User: The target is RcsF, an Rcs stress response protein from Motilimonas: MRKTTLLSTCILVSFVSGCSNYRFHSNVDKENFEQYFKPSQVKVYEKAELAELNYIPLTTVEGSVCKQLEHEAKPTFADARTQARLAAADAGANGIIFSSCIETQDEVCIEATLCYGQAIKVAQ

The starting antibody Fv is: VH: EVKLVESGGGLVKPGGSLKLSCAASGFTINKYLMSWIRQTPEKRLEWVATINLPIDLIYYPDSVKGRFTISKDNARNTLYLQMSSLRSGDTALYYCTRSLTLMGFFLVWGQGTTVTVSS VL: DVLMTQTPLSLPVSLGDQASISCRSSQSLLYSSGNTYFEWYLQKPGQSPKLLIYKVSNRLSGVPDRFSGSGSGTDFTLKISRVEAEDLGVYYCFQYLNNQPTFGSGTKLEIK

Folding the sequences together gives this model.
């Protein structure tokens, strides 16, 4: 076995181990994966659905999307609802009841969408 | 163009009451969060009250809850702060502010109105 | 209540100096979503406070790039790379967790 062959083998083993460990631990781990999917774990409820469920109201949450520059994408109510579901997850909720969405603006946000909801925790 | 103007400050004895006004121009208040923030003589900033006008929710810190009431008159485009049971610790310059989001992002401030609570 | 502690309370500088202002919160302002509910305000002499930096590090339009915000969790820093006369005033950190916002005690940036 020549030194060059051993060096090439070490490089290949290091590359595979480094790449696998790096990607497995830093880019896609369980904790980060769960964090990125938090909004999908907050179910949108209609008032009628809750009539027969046990739930606890937690807090009112707001989702907002702000367009600051003309070339940025137009804010949508769907994007604002996604942000509100994120805020509900941060409050410890597994559900949300949306109340209203508005289009608005200020001196920084040339276009903005806001959606409001009641963060709730539904039993089970 | 966008402007907030506070008024109604003055000298009042402990236990007294005052009503502050904040007239908005260049925008309508009904799409925003409107807040009162005060600055003490020691230059500390203290949040006092917020009304979320789109959803008509009101928030207070414990230090003023039960003594202060935030309200609005949409027809006059005006925000109010009714203060009662005033204490020396309520002496401050009272600012009216506007934001888009739940608390924070205070982009528009008035010049303030001074409340002095002194015997 | 979330307590916001600023250091130093007074920061004397010469024009052109670098300035660094610290803010520590009594609890973490970082949620699992990655949101951080933290801002910096500047009150120049004789003026109302003005928003300078939002969400830790984002400069408001018109804020010079000599201002930079950083930090996470409980420890936050505002840096000014070269202080100019229009930068003088009182700097406040601010948090708005759970609809109960609090300001820091303030740091006065002033000429030596």
């Amino acid at each position: 076995m020549r030194k060059t062959t051993l060096l090439s083998t070490c490089i290949l083993v290091s590359f595979v181990s480094g790449c696998s460990n790096y990607r497995f631990h830093s880019n896609v781990d369980k904790e980060n994966f769960e964090q990125y999917f938090k909004p999908s774990q907050v179910k949108v409820y209609e008032k009628a659905e809750l009539a027969e469920l046990n739930y606890i109201p937690l807090t009112t949450v707001e989702g907002s999307v702000c367009k600051q520059l003309e070339h940025e994408a137009k804010p949508t109510f769907a994007d604002a609802r996604t942000q509100a579901r994120l805020a509900a997850a941060d409050a410890g909720a597994n559900g949300i009841i949306f109340s209203s969405c508005i289009e608005t603006q200020d001196e920084v946000c040339i276009e903005a969408t806001l959606c409001y909801g009641q963060a709730i925790k539904v039993a089970q | 163009e966008v402007k907030l103007v506070e008024s109604g400050g003055g000298l009042v004895k402990p236990g007294g009451s005052l009503k502050l006004s904040c007239a908005a121009s260049g925008f309508t208040i009904n799409k925003y969060l409107m807040s009162w923030i005060r600055q003490t003589p020691e230059k500390r900033l203290e949040w006092v009250a917020t009304i979320n006008l789109p959803i008509d929710l009101i928030y207070y810190p414990d230090s003023v809850k039960g003594r202060f009431t935030i309200s609005k008159d949409n027809a006059r485009n005006t925000l109010y702060l009714q203060m009662s049971s005033l204490r020396s610790g309520d002496t401050a310059l009272y600012y009216c502010t506007r934001s888009l989001t739940l608390m924070g992002f205070f982009l528009v401030w008035g010049q303030g109105t001074t409340v002095t609570v002194s015997s | 209540d979330v307590l916001m502690t600023q250091t130093p309370l007074s920061l004397p500088v010469s024009l052109g100096d670098q300035a660094s202002i610290s803010c520590r919160s009594s609890q973490s302002l970082l949620y699992s979503s990655g949101n951080t509910y933290f801002e910096w305000y500047l009150q120049k002499p004789g003026q109302s406070p003005k928003l300078l930096i939002y969400k830790v590090s984002n400069r408001l339009s018109g804020v010079p790039d000599r201002f930079s915000g950083s930090g996470s969790g409980t420890d936050f820093t505002l840096k000014i790379s070269r202080v100019e006369a229009e930068d003088l005033g009182v700097y406040y950190c601010f948090q708005y967790l759970n609809n109960q916002p609090t300001f820091g005690s303030g740091t006065k940036l002033e000429i030596k």

How does it sit?

Reply: All structures and binding changes here come from computation, not lab measurement. Numbering is sequential along each chain.

Heavy CDR-H2 lies against target strand residues Thr60, Ile102 and Tyr116. CDR-H3 reaches target Glu62 and the loop from Gln105 to Cys109, where heavy Arg98 forms a salt bridge with Glu107. Light CDR-L1 hydrogen-bonds to target Asp90, on a helix. The best design so far serves as the template.

User: Does heavy p.Tyr32Trp with heavy p.Leu100Phe bind better or worse?

Reply: Far worse, by prediction. Tyr32, in CDR-H1, hydrogen-bonds to the target's Gln105 backbone, and Leu100, in CDR-H3, rests against Thr104, Asp106 and Cys109. The variant cannot be placed reliably, so its contacts are unknown. Either larger ring may crowd the loop.

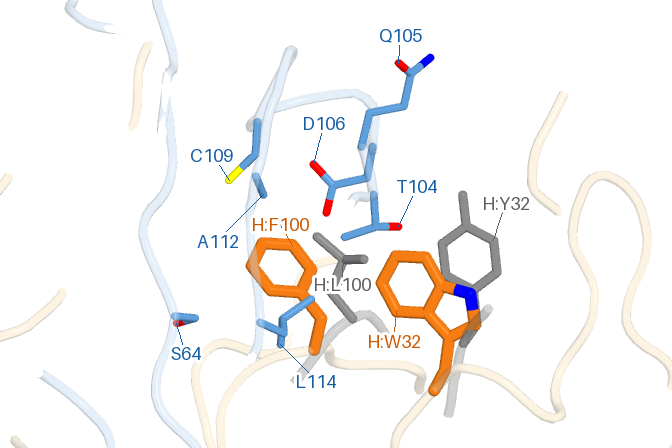
Heavy p.Tyr32Trp and p.Leu100Phe near target Thr104, Gln105 and Asp106, with old side chains gray, new ones orange and target residues blue. Only one of the repeated predictions is pictured each time, with dashes for its possible hydrogen bonds; only those that persist from model to model count as bonds in the text.

User: How do heavy p.Pro54Val and p.Phe105Tyr rate for affinity?

Reply: Positive in the prediction, making this the template. In CDR-H2, Val54 keeps proline's contact with target Ile102 and adds Tyr116, plausibly suiting that hydrophobic patch. In CDR-H3, Tyr105 only grazes Asp106 and Val108, whereas phenylalanine sits against Val108. The pose shifts, heavy Asn52 hydrogen-bonds to target Tyr116, and light Ser33 meets Leu86. Neither swap can take sole credit.

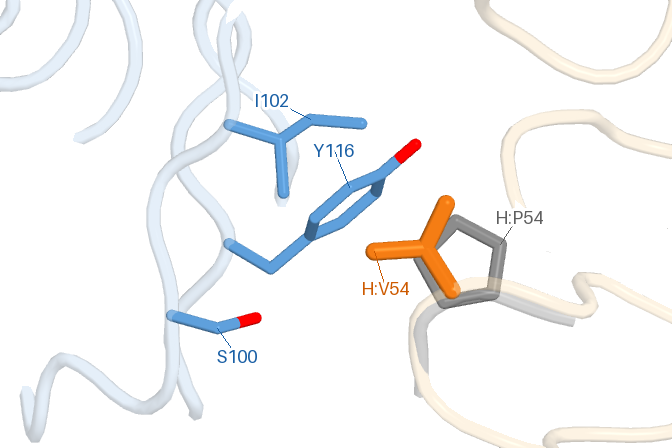
Heavy p.Pro54Val near target Ile102 and Tyr116, with the old binder overlaid on the new pose.

User: With heavy p.Leu53Pro, heavy p.Leu102Ile and light p.Leu60Phe, does it hold on as well?

Reply: No, it is expected to hold less well. Heavy Ile102 loses leucine's backbone hydrogen bond and close fit to target Glu62, perhaps because it branches nearer the backbone. Heavy position 53 has no steady contact either way, and light Phe60 keeps target Val108. The binder shifts, and heavy Leu107 leaves Asp106.

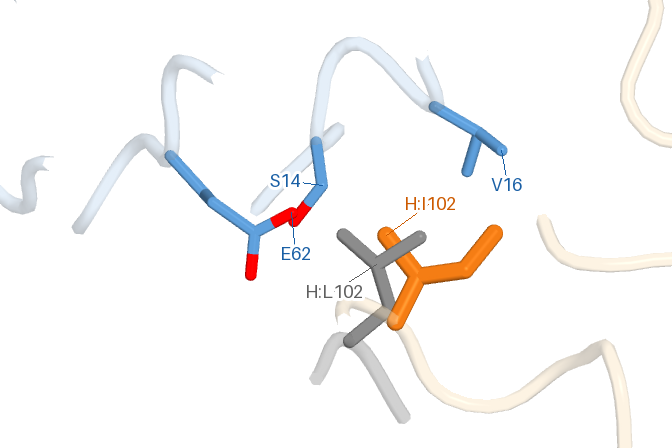
Heavy p.Leu102Ile near target Glu62.

User: Is heavy p.Leu53Pro with heavy p.Leu107Ile better or worse?

Reply: Worse; predicted binding drops. In CDR-H3, Leu107 touches target Asp106 and Val108, but isoleucine keeps only Val108 in a shifted pose. Pro53 makes no lasting contact, though it could constrain CDR-H2.

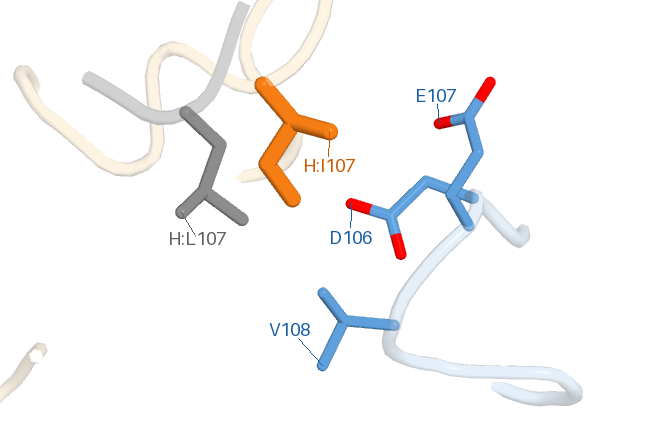
Heavy p.Leu107Ile beside target Asp106, Glu107 and Val108.

User: How would you rate heavy p.Leu102Ile, heavy p.Leu107Ile and light p.Gln100Pro?

Reply: Negative, as modelled. The binder moves: heavy Ile102 trades target Glu62 for Phe24, and Ile107 trades Asp106 and Val108 for Glu107. Light position 100, in CDR-L3, still lacks steady contact. Heavy Lys31 gains target Ile102 and light Tyr31 bonds to Arg23, but light Ser33 loses Leu86 and its backbone bond to Asp90. The new contacts apparently fail to compensate.

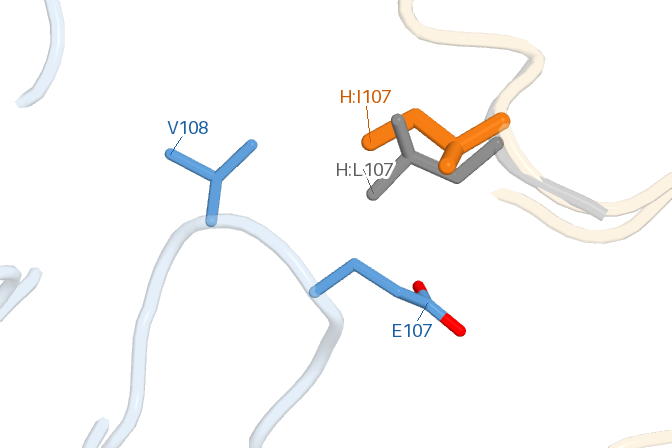
Heavy p.Leu107Ile near target Glu107 and Val108, with the old binder superimposed on the new pose.

User: Does the hold survive heavy p.Leu53Pro with light p.Ser33Asn?

Reply: It is predicted to weaken. Light Ser33 hydrogen-bonds to target Asp90 and touches Leu86; the longer asparagine loses those bonds and merely brushes Gln83 and Leu86. As the pose shifts, heavy Leu100 gains Gln105 and light Leu60 loses Val108. Pro53 again has no steady partner, but may share the blame.

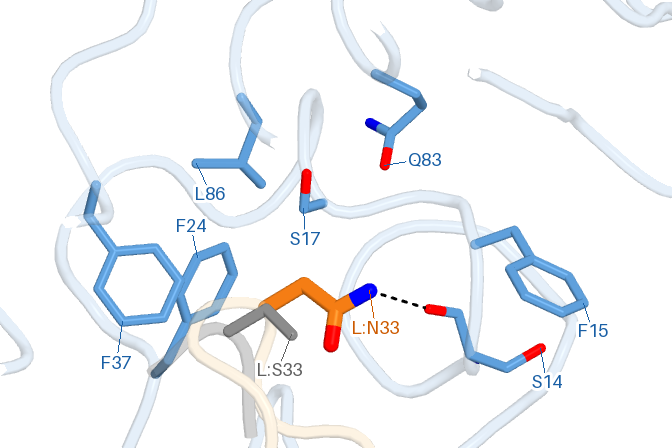
Light p.Ser33Asn near target Gln83 and Leu86, with the old binder overlaid on the new pose.

User: Better or worse with heavy p.Thr101Ser and p.Leu102Ile?

Reply: Neither; predicted binding is about the same, and the template stays. Thr101, in CDR-H3, only skims target Glu62, Ser64 and Leu114, while serine hydrogen-bonds to Glu62 in a shifted pose. Heavy Ile102 loses leucine's backbone bond and most of its contact with Glu62, so gain and loss may cancel.

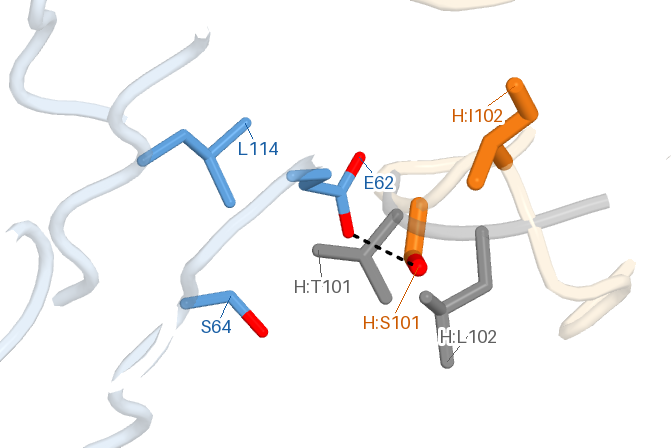
Heavy p.Thr101Ser and p.Leu102Ile near target Glu62, Ser64 and Leu114.

User: What is the rating for heavy p.Leu53Pro, heavy p.Leu102Ile and light p.Ser33Asn together?

Reply: Negative, by prediction. The binder adopts a different pose: heavy Ile102 leaves target Glu62 for Phe24, light Asn33 leaves Leu86 and Asp90 for His25, and Pro53 still finds no partner. Giving up both acidic anchors may explain the move.

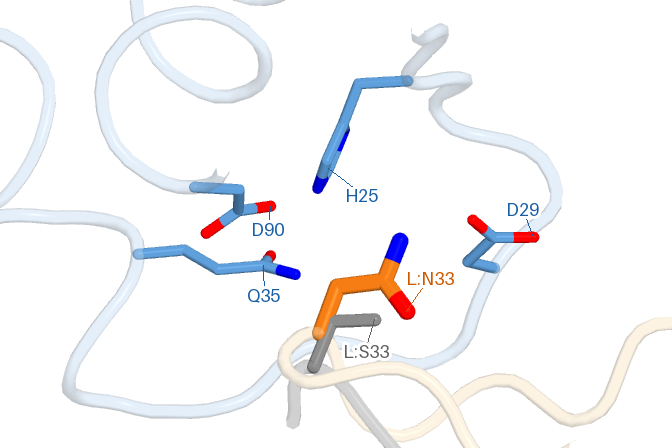
Light p.Ser33Asn near target His25 and Asp90, with the old binder superimposed on the new pose.

User: Does it hold as well with heavy p.Tyr105Arg, light p.Tyr31Arg and light p.Ser33Asn?

Reply: Yes, and even better in the prediction, so this becomes the template. The contacts explain little. Heavy Arg105, like tyrosine, grazes target Asp106 and Val108, adding a faint touch on Cys109. Light Arg31 meets Asp90 more loosely than tyrosine, and Asn33 gives up serine's bonds there, only brushing Gln83 and Leu86. With the shifted pose, heavy Leu107 gains Glu107 and light Leu60 loses Val108. Positive charge near the target's aspartates may help, but that is inference.

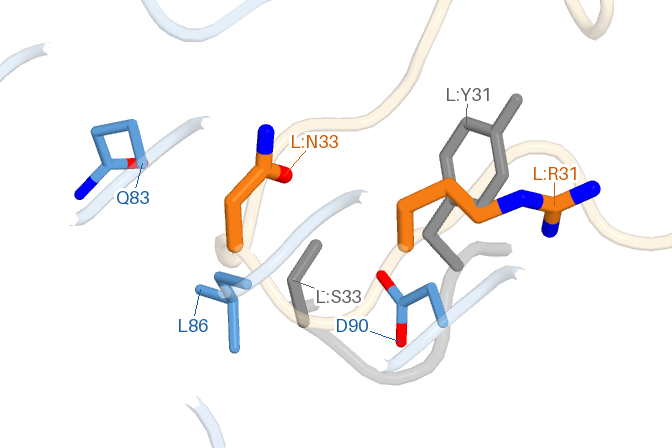
Light p.Tyr31Arg and p.Ser33Asn near target Gln83, Leu86 and Asp90, with the old binder overlaid on the new pose.

User: Do heavy p.Leu33Phe, p.Ile55Tyr and p.Thr101Ser make it better or worse?

Reply: Much worse; computed binding drops sharply. Phe33, in CDR-H1, presses on target Tyr116, which leucine only grazes. Tyr55 extends isoleucine's Tyr116 contact to Ser100 and Ile102. Ser101 loosens threonine's hold on Glu62 and loses Leu114. Despite gains elsewhere, heavy Asn52 loses its bond to Tyr116, and Val54 loses Ile102 and Tyr116. The rings may displace well-placed neighbours.

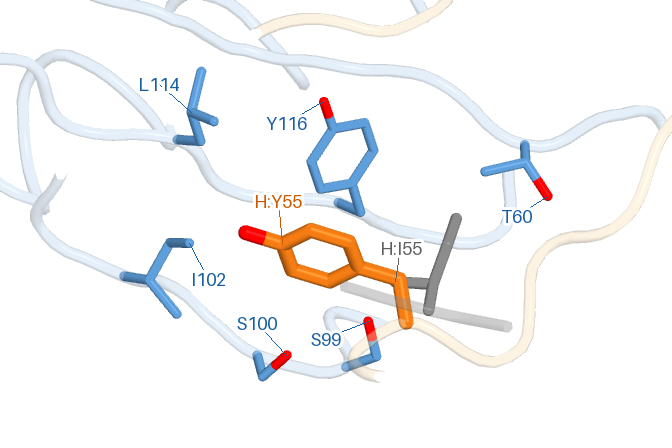
Heavy p.Ile55Tyr near target Ser100, Ile102 and Tyr116.

User: How do heavy p.Ile55Leu, p.Arg98Ser and p.Val108Ile rate?

Reply: Strongly negative for predicted affinity. Leu55 keeps target Tyr116, but short, uncharged Ser98 cannot replace arginine's salt bridge to Glu107. Heavy Ile108 and Leu107 also lose touch with Glu107, while light Ser32 gains Lys38. The missing bridge is the likeliest cause, though it is not tested alone.

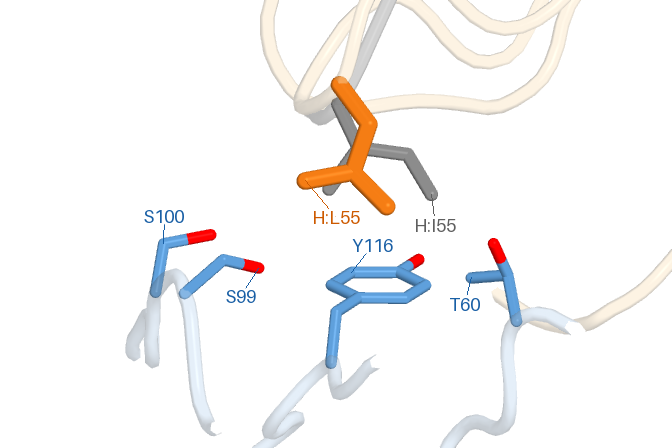
Heavy p.Ile55Leu near target Thr60 and Tyr116.

User: Is the hold as good with heavy p.Leu33Pro and p.Leu57Gly?

Reply: No, it is modelled as weaker. Pro33 drops a faint contact with target Tyr116, and Gly57, lacking a side chain, leaves Thr60. Heavy Leu102 also loses Glu62, although light Asn33 gains Leu86. Less hydrophobic cover over the strands plausibly costs binding.

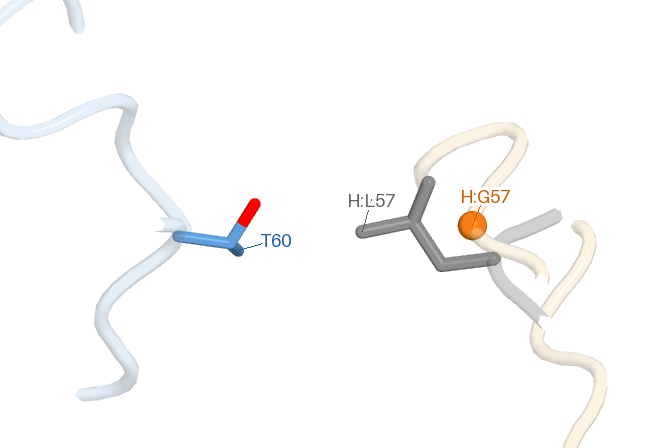
Heavy p.Leu57Gly beside target Thr60.

User: Is heavy p.Thr101Ser with p.Leu102His better or worse?

Reply: Better; predicted binding improves, and both swaps enter the template. Here Thr101 lies against target Glu62 and Leu114, and Leu102 against Glu62. Ser101 instead hydrogen-bonds to Glu62, while His102 keeps the close fit and adds side-chain and backbone hydrogen bonds. Heavy Leu100 gains Ala112, and light Ser32 gains Lys38. Donors suit a carboxylate, although serine's mixed results elsewhere suggest it depends on its neighbours.

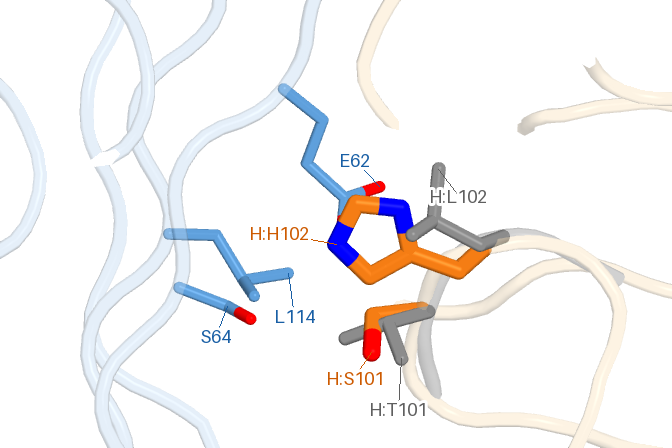
Heavy p.Thr101Ser and p.Leu102His near target Glu62, Ser64 and Leu114.

User: What rating do heavy p.Ile55Phe and p.Ser101Asn get?

Reply: Strongly negative, as computed. Phe55 keeps target Tyr116 and adds Ser100, but heavy Val54 loses Tyr116, echoing the variant with Tyr55. Asn101 abandons Glu62 for a bond to Ser64 and contact with Leu114. His102 loses its backbone bond to Glu62, and Leu100 trades Ala112 for Cys109. Either larger side chain may upset the fit.

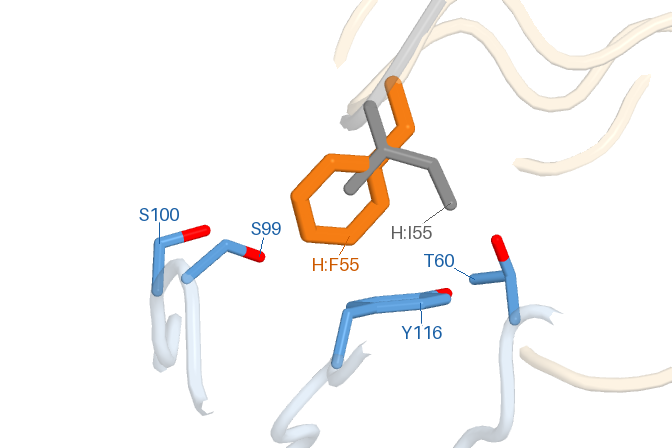
Heavy p.Ile55Phe near target Ser100 and Tyr116.

User: With heavy p.Leu107Gln and light p.Leu30Asp, does it still hold as well?

Reply: No, the predicted hold weakens. Polar Gln107 retains target Glu107 but loses leucine's contacts with Asp106 and Val108. Light Asp30 loses a slight touch on Glu31, possibly through charge repulsion. Heavy Ser101 gains Leu114 and light Asn33 gains Leu86, but heavy Leu100 loses Ala112 and light Ser32 loses Lys38.

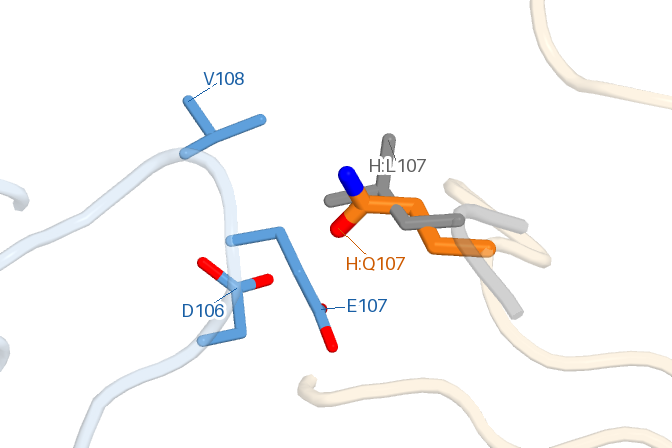
Heavy p.Leu107Gln beside target Asp106, Glu107 and Val108.

User: Which design comes out best?

Reply: The one carrying heavy p.Pro54Val, p.Thr101Ser, p.Leu102His and p.Phe105Arg with light p.Tyr31Arg and p.Ser33Asn. It is predicted to bind far better than the start, with a confidently modelled interface: VH: EVKLVESGGGLVKPGGSLKLSCAASGFTINKYLMSWIRQTPEKRLEWVATINLVIDLIYYPDSVKGRFTISKDNARNTLYLQMSSLRSGDTALYYCTRSLSHMGRFLVWGQGTTVTVSS VL: DVLMTQTPLSLPVSLGDQASISCRSSQSLLRSNGNTYFEWYLQKPGQSPKLLIYKVSNRLSGVPDRFSGSGSGTDFTLKISRVEAEDLGVYYCFQYLNNQPTFGSGTKLEIK

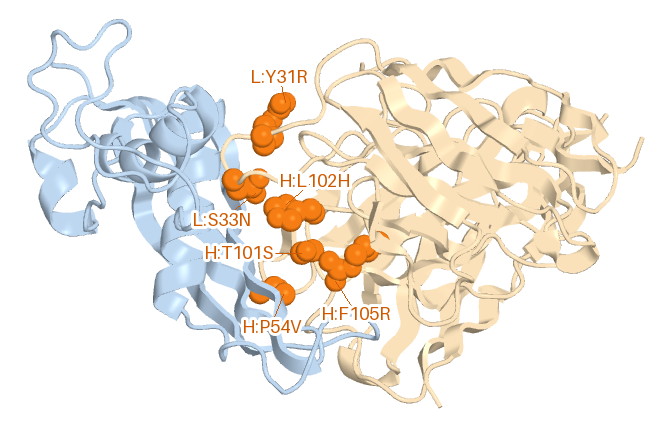
The final complex, with the target pale blue, the binder pale orange and changed side chains as orange spheres.

User: What does this target want from a binder?

Reply: The predictions favor positive charges and hydrogen-bond donors at its acidic residues. In the final model, heavy Arg98 and Arg105 form salt bridges with target Glu107 and Asp106, heavy Ser101 and His102 bond to Glu62, and light Arg31 and Ser32 meet Asp90.

They also favor moderately sized aliphatic side chains: heavy Val54, Ile55 and Leu57 over target Ile102, Tyr116 and Thr60, and heavy Leu100 and Leu107 along the Gln105 to Val108 loop. Hydrogen bonds from heavy Tyr32 to the Gln105 backbone, heavy Asn52 to Tyr116 and light Tyr54 to Gln68 complete the fit.

They argue against rings at heavy 55, proline at heavy 53, isoleucine at heavy 102, replacing heavy Arg98 or Leu107, trimming heavy Leu57, and enlarging heavy 32 and 100 together. Since every variant combines swaps, each single-position lesson remains an inference.